# Reading mutations in a nanobody against a DUF503 protein

The target is a DUF503 domain-containing protein from Thermotogae, and the sequence shown may be one domain of it.

Target sequence: MRFGRLTITAKLHMISSLKMKRSLLKHVLSRLRKDYNISIIESGLHDSKDWTELTVSIVALASGQIDSIFESIERDVSTINGLEVVSGEKETW

Starting nanobody (VHH): QVQLVESGGGLVQAGGSLRLSCAASGSIDNIAIMGWYRQAPGKERELVAAILLRGRSTYYADSVKGRFTISRDNAKNTVYLQMNSLKPEDTAVYYCAALLRGSSDDYWGQGTQVTVSS

This is the structural model for those sequences.
Amino acid sequence: MRFGRLTITAKLHMISSLKMKRSLLKHVLSRLRKDYNISIIESGLHDSKDWTELTVSIVALASGQIDSIFESIERDVSTINGLEVVSGEKETW
Amino acid sequence: QVQLVESGGGLVQAGGSLRLSCAASGSIDNIAIMGWYRQAPGKERELVAAILLRGRSTYYADSVKGRFTISRDNAKNTVYLQMNSLKPEDTAVYYCAALLRGSSDDYWGQGTQVTVSS
């Protein structure tokens, strides 16, 4: 049994208000929760119109499963209009 | 709270270089991102470069890629912006900013003028 944490830091483009940011993130988080068996929140930078920090946690039988899921999540986030992934930090234990 | 002190601005001819410094002090443990913004007269403030303090990933605006380099000295809690091959279009007030992971407010320096003459 292994645990994983992925922290994504992303630059937001064309976000002019926190209301707009909240709407985008609601869609992103809802989609990721639907597509993956994960827990995910915005974990920091809540009041920034330029940035967001998202943190994912997961449990799996093996670290290879965690690695594969995190790679898929990073790819999915990278395809979202208005969102540019700058960092994806991973930890497993 | 965080205090930010910028230095290194000035007047330079096109093609020249400047190095900006931003020293952070105070309650700095929760800083997630430090970066440089600039604002030219009549324009909106724009992000120029940023460094993530965990993992040290960097971000650059397209207009400065290959010319500007952001770096960090952990021992001095200081972030630098090396600006090479300066153009008149780089003329602006440059602001250092610190974004805290759990705070509702960003912290800003008072700004330093960079003027690039042709």

The site on the target spans strand residues, including T9, K11, W51, E53, E84, V86, S87 and E89, and loop residues, including H13, L45, H46, D47 and D50. Numbering runs sequentially along each chain and follows no antibody scheme.

All structures and binding outcomes here are computational predictions, and none has been measured in an experiment. Each step mutates the best design so far and is compared with it.

## Step 1: L52N

Q: The binder's L52, in CDR2, rests against target T9, W51 and V86. How does L52N change predicted affinity?

A: It probably lowers it sharply, and the starting design stays. The variant has no reliable docked arrangement, so there are no new contacts to read. A polar amide likely suits this largely nonpolar patch poorly.

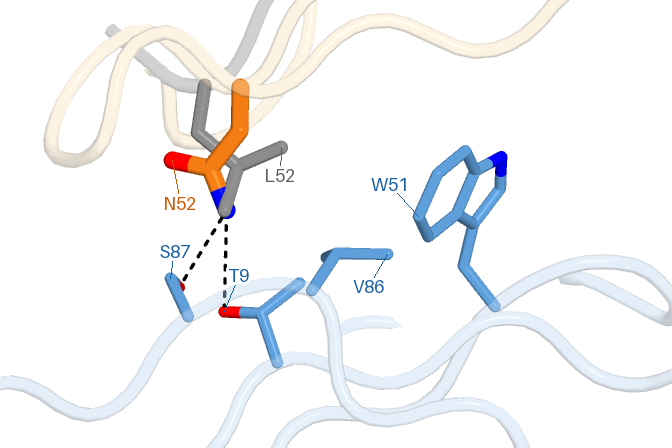
L52N beside target T9, W51, V86 and S87, with the old side chain gray, the new one orange and target residues blue. Here and below, any dashes link polar atoms that lie close in one sampled model; some don't hold up in repeat predictions, and the text doesn't count them.

## Step 2: G55S

Q: In CDR2, the backbone of binder G55 hydrogen-bonds to target E89. Can you tell how predicted binding shifts, if at all, with G55S?

A: It shifts upward, and G55S is carried forward. The serine hydrogen-bonds to target S87 and lies against E89, replacing the earlier backbone bond. A small hydroxyl side chain seems well matched to this polar stretch of strand.

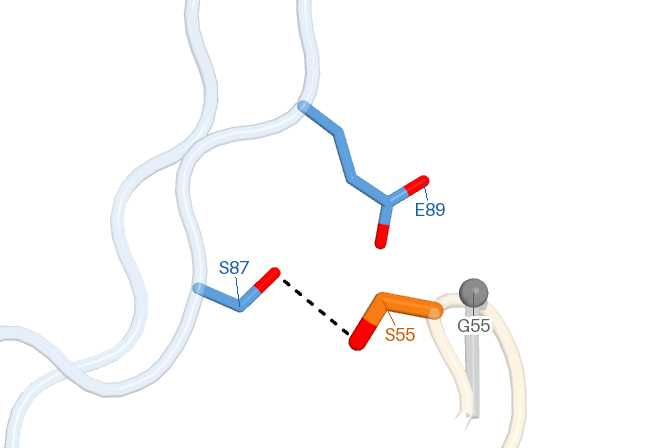
G55S with target S87 and E89.

## Step 3: L52H/T58Q

Q: In the binder's CDR2, L52 contacts target T9, W51 and V86, while T58 only grazes V86. Is L52H/T58Q predicted to retain less affinity than the best design so far?

A: Yes, it retains less and is dropped. H52 touches target T9, V86 and S87, and Q58 makes no lasting contact. Some contacts appear elsewhere, but binder R101 loses its salt bridge to target E53. As with asparagine, polarity at 52 may be the trouble, though T58Q could contribute.

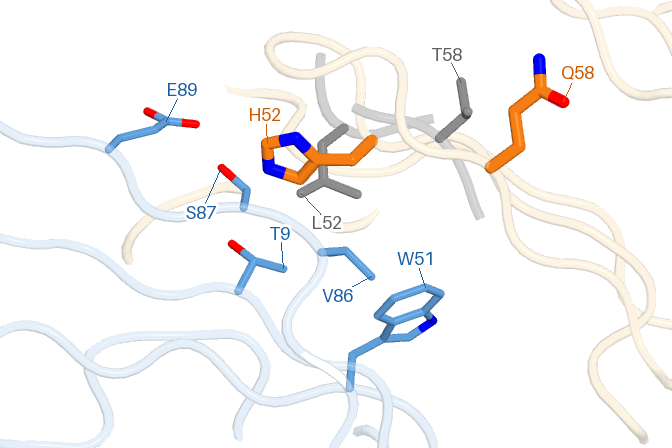
L52H/T58Q with target T9, W51, V86, S87 and E89.

## Step 4: L99M/R101Y

Q: In CDR3, binder L99 sits against target L45 and W51, and binder R101 forms a salt bridge with target E53. What does L99M/R101Y do to predicted affinity?

A: It probably lowers it, so neither mutation is kept. M99 only brushes target L45 and W51. Y101 still touches E53 but has no charge to pair with it. Looser packing, the missing salt bridge or both could explain the decline.

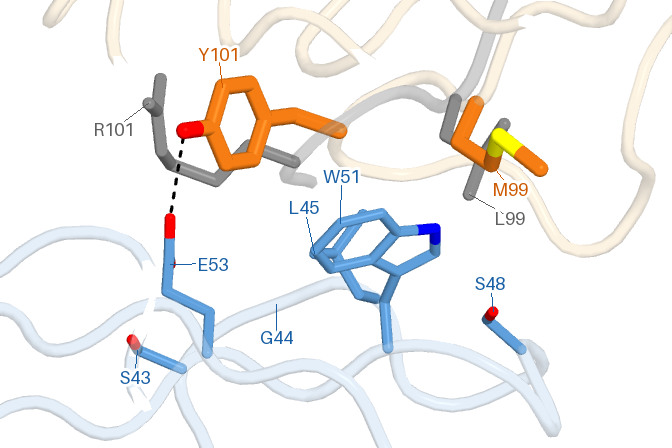
L99M/R101Y with target S43, G44, L45, S48, W51 and E53.

## Step 5: R54P/Y59L

Q: In CDR2, binder R54 touches target E89, and binder Y59 lies across target K11, H13, W51, E84 and V86. Which way, if any, does predicted binding shift with R54P/Y59L?

A: It shifts far downward, and the pair is discarded. No dependable pose emerges. Proline may distort the loop, and leucine may be unable to cover the surface that the tyrosine ring spans, but this step cannot separate the two.

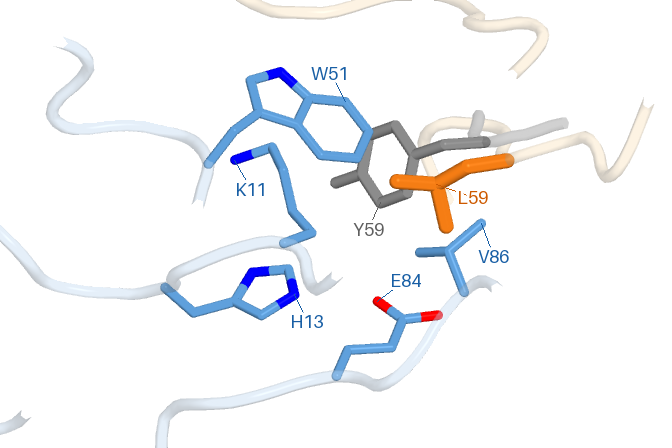
Y59L with target K11, H13, W51, E84 and V86.

## Step 6: I33F

Q: Binder I33, in CDR1, nestles against target L45 and W51. Does the I33F variant retain less predicted affinity than the best design so far?

A: Yes, far less, and I33 stays. The variant cannot be placed on the target with confidence. Phenylalanine is also hydrophobic, so the likely problem is shape: its rigid ring may not fit where isoleucine does.

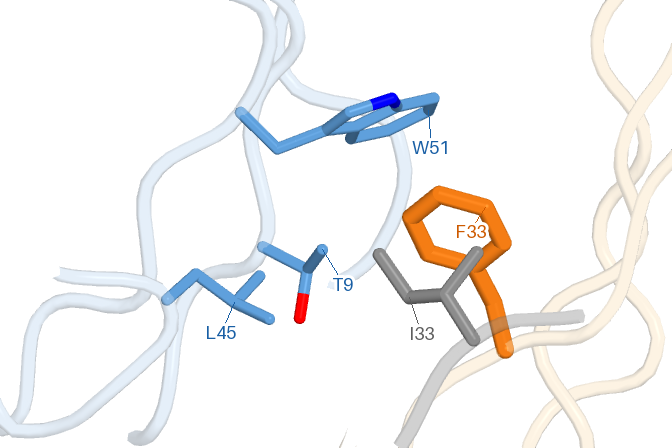
I33F with target T9, L45 and W51.

## Step 7: S57T/L99V

Q: Binder S57 in CDR2 touches target V86, and binder L99 in CDR3 contacts target L45 and W51. How does S57T/L99V change predicted affinity?

A: It probably lowers it greatly, and both are left behind. T57 keeps target V86 and adds S87, while the shorter V99 only skims L45, S48 and W51. Both valine and methionine loosen the contacts at 99, suggesting that leucine fits best, although neither is tested alone.

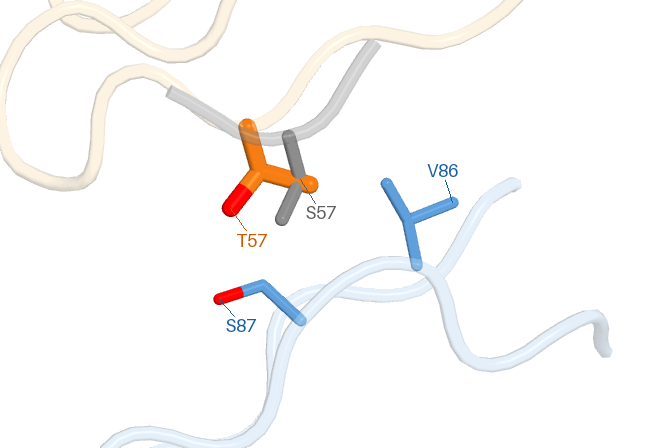
S57T with target V86 and S87.

## Step 8: Y59I/L100I

Q: Binder Y59 in CDR2 covers target K11, H13, W51, E84 and V86, while binder L100 in CDR3 grazes target L45. Can you say whether predicted binding shifts with Y59I/L100I?

A: It shifts steeply downward, and the pair is dropped. I59 no longer reaches target H13, and I100 remains marginal. In the binder's framework, L47 loses target W51 while Y37 gains a hydrogen bond to it. Losing the broad tyrosine side chain is a plausible cause, though L100I cannot be cleared.

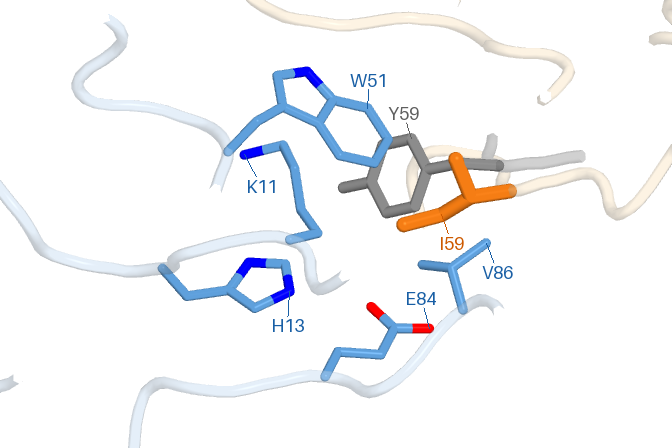
Y59I with target K11, H13, W51, E84 and V86.

## Step 9: G102E

Q: Binder G102, in CDR3, has no persistent contact with the target. Is G102E predicted to retain less affinity than the best design so far?

A: No, it holds more, and G102E joins G55S. The glutamate makes no lasting contact either, but neighboring binder R101 gains a hydrogen bond to the backbone of target S43. Replacing a flexible glycine may steady the loop, though the contacts do not establish why it helps.

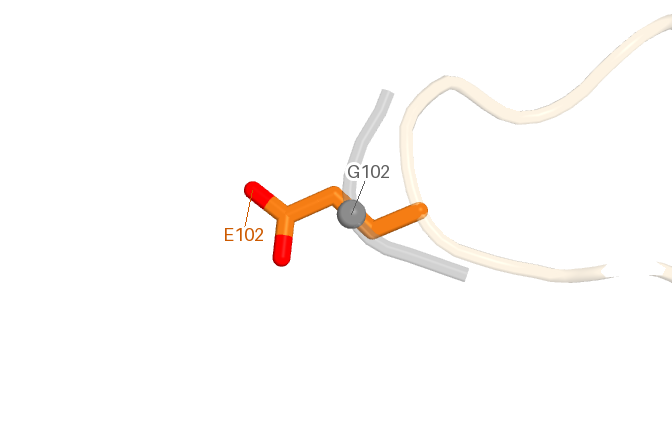
G102E, with no target residue close enough to be drawn.

## Step 10: A32I/S55R

Q: Binder A32 in CDR1 grazes target L45, while binder S55 in CDR2 hydrogen-bonds to target S87 and touches E89. What does A32I/S55R do to predicted affinity?

A: It probably lowers it, and neither is kept. I32 settles against target L45. R55 still touches E89 but trades the S87 bond for one to the backbone of target G88, and binder S104 loses target D47. The long arginine may suit this spot less than serine, but its effect is not isolated.

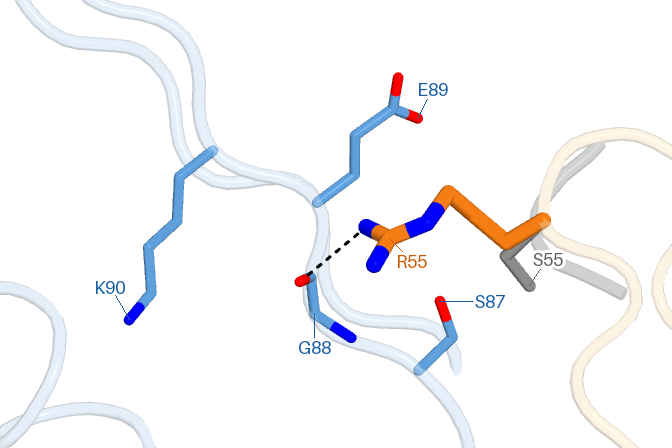
S55R with target S87, G88, E89 and K90.

## Step 11: S55D/S57Y

Q: In CDR2, binder S55 bonds to target S87 and touches E89, while binder S57 rests on target V86 and hydrogen-bonds to its backbone. How does predicted binding shift, if at all, with S55D/S57Y?

A: It shifts far downward, so both serines stay. D55 keeps the S87 bond but loses E89, perhaps through charge repulsion. Y57 bonds to target E84 instead of the V86 backbone, and binder Y59 loses target H13, E84 and V86. The added ring may be crowding Y59 aside.

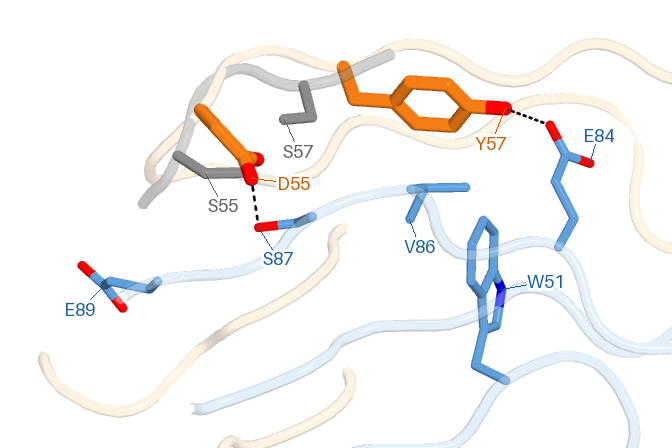
S55D/S57Y with target W51, E84, V86, S87 and E89.

## Step 12: I33E

Q: Binder I33 in CDR1 contacts target L45 and W51. Does I33E retain less predicted affinity than the best design so far?

A: Yes, much less, and it is discarded. No trustworthy pose is found. Burying a charge against leucine and tryptophan is probably costly. Together with I33F, this suggests that the position needs both nonpolar character and a compact shape.

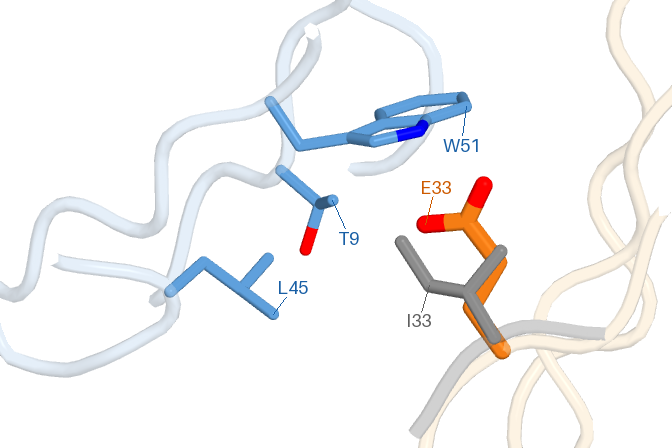
I33E, with the variant overlaid on the earlier design's pose, beside target T9, L45 and W51.

## Step 13: A32K/L52V

Q: Binder A32 in CDR1 lightly touches target L45, and binder L52 in CDR2 contacts target T9, W51 and V86. How does A32K/L52V change predicted affinity?

A: It probably raises it, and both are carried forward. K32 hydrogen-bonds to target T9, lies along L45 and forms a salt bridge with E53. V52 touches target T9 and S87, giving up W51 and V86, and binder S57 also gains S87. The lysine plausibly complements the acidic surface while valine keeps 52 nonpolar, but the credit belongs to the pair.

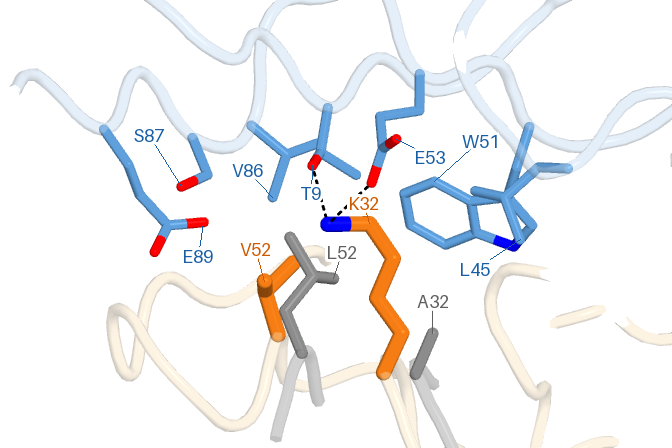
A32K/L52V with target T9, L45, W51, E53, V86, S87 and E89.

## Step 14: K32N/Y59F

Q: Binder K32 in CDR1 engages target T9, L45 and E53, and binder Y59 in CDR2 spans target K11, H13, W51, E84 and V86. Can you tell which way, if any, predicted binding shifts with K32N/Y59F?

A: It shifts sharply downward, and both are dropped. N32 keeps target L45 but loses T9, and a hydrogen bond replaces the salt bridge to E53. Binder R101 also loses its bond to target S43. F59 preserves the tyrosine's contacts, which points toward the lost lysine, though the missing hydroxyl may matter too.

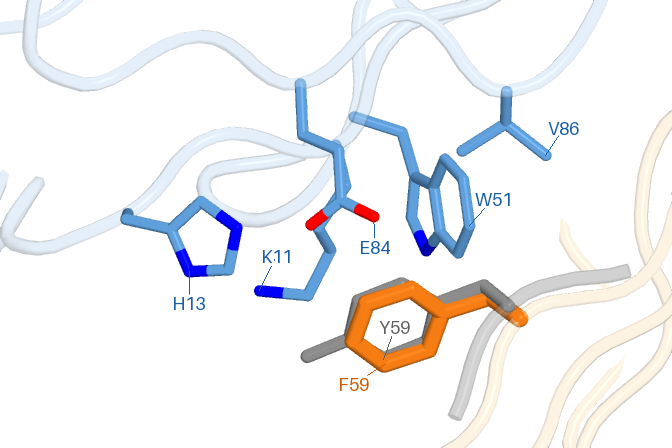
Y59F with target K11, H13, W51, E84 and V86.

## Step 15: R54S/S104G

Q: Binder R54 in CDR2 now forms a salt bridge with target E89, and binder S104 in CDR3 touches target D47. Is R54S/S104G predicted to retain less affinity than the best design so far?

A: No, it holds more, and both are kept. S54 hydrogen-bonds to target E89, while G104 only brushes target L45, H46 and S48. Binder R101 loses its S43 bond, but new backbone-to-backbone hydrogen bonds join binder E102 to target L45 and H46, and binder S103 to H46. Glycine may let CDR3 settle along this loop, although R54S could share the credit.

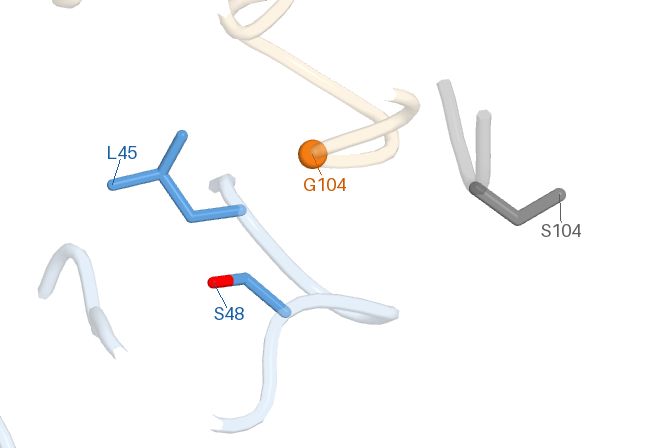
S104G, with the old binder overlaid on the new pose, beside target L45 and S48.

## Step 16: S57A/S103T

Q: Binder S57 in CDR2 touches target V86 and S87 and bonds to the V86 backbone, while binder S103 in CDR3 pairs backbones with target H46 and D47. What does S57A/S103T do to predicted affinity?

A: It probably leaves it about unchanged, so the best design so far stands. A57 loses the hydrogen bond but keeps its packing, and T103 preserves the backbone pairing. The hydroxyl at 57 seems dispensable, and backbone bonds can plausibly tolerate a similar side chain at 103.

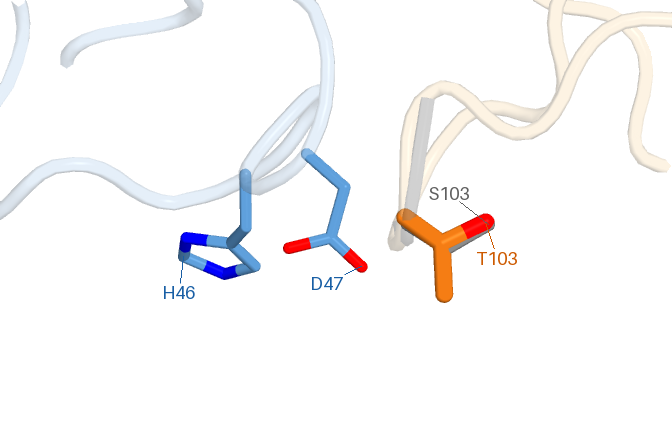
S103T with target H46 and D47.

## The resulting design

The best design overall comes from step 15 and carries A32K/L52V/R54S/G55S/G102E/S104G. It is predicted to bind far better than the starting nanobody, with a confidently modelled interface.

Final sequence: QVQLVESGGGLVQAGGSLRLSCAASGSIDNIKIMGWYRQAPGKERELVAAIVLSSRSTYYADSVKGRFTISRDNAKNTVYLQMNSLKPEDTAVYYCAALLRESGDDYWGQGTQVTVSS

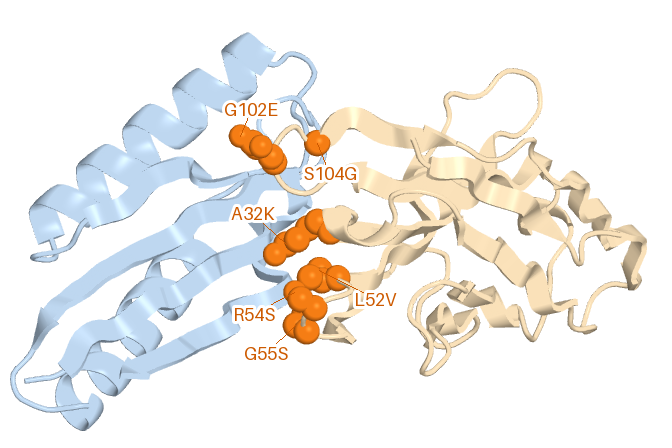
The whole final complex, with the target pale blue, the binder pale orange and side chains that differ from the start as orange spheres.

## What this target wants from a binder

The predictions favor a close nonpolar fit around target W51, supplied by binder I33, L47, A50, Y59 and L99. Isoleucine is preferred at 33, and a nonpolar leucine or valine at nearby 52. Y59 and L99 look worth keeping, although their replacements are only tested in pairs.

Around that core, the predictions favor positive side chains at binder 32 and 101, both pairing with target E53, with K32 also reaching E89 in the final model. Small residues suit binder 54, 55 and 57 along the target strand from V86 to E89, with serine at 55 the best supported. Binder residues 101 to 103 pair their backbone with target L45 to D47, possibly helped by glycine at 104, and framework Y37 hydrogen-bonds to target D50.

The predictions disfavor an aromatic ring or a negative charge at binder 33 and asparagine at 52. Paired mutations also argue, less firmly, against histidine at 52, proline at 54, charge at 55, bulk at 57 and removing the positive charge at 32 or 101. Binder D105 remains close to the like-charged target D47, a possible repulsion that no step tests.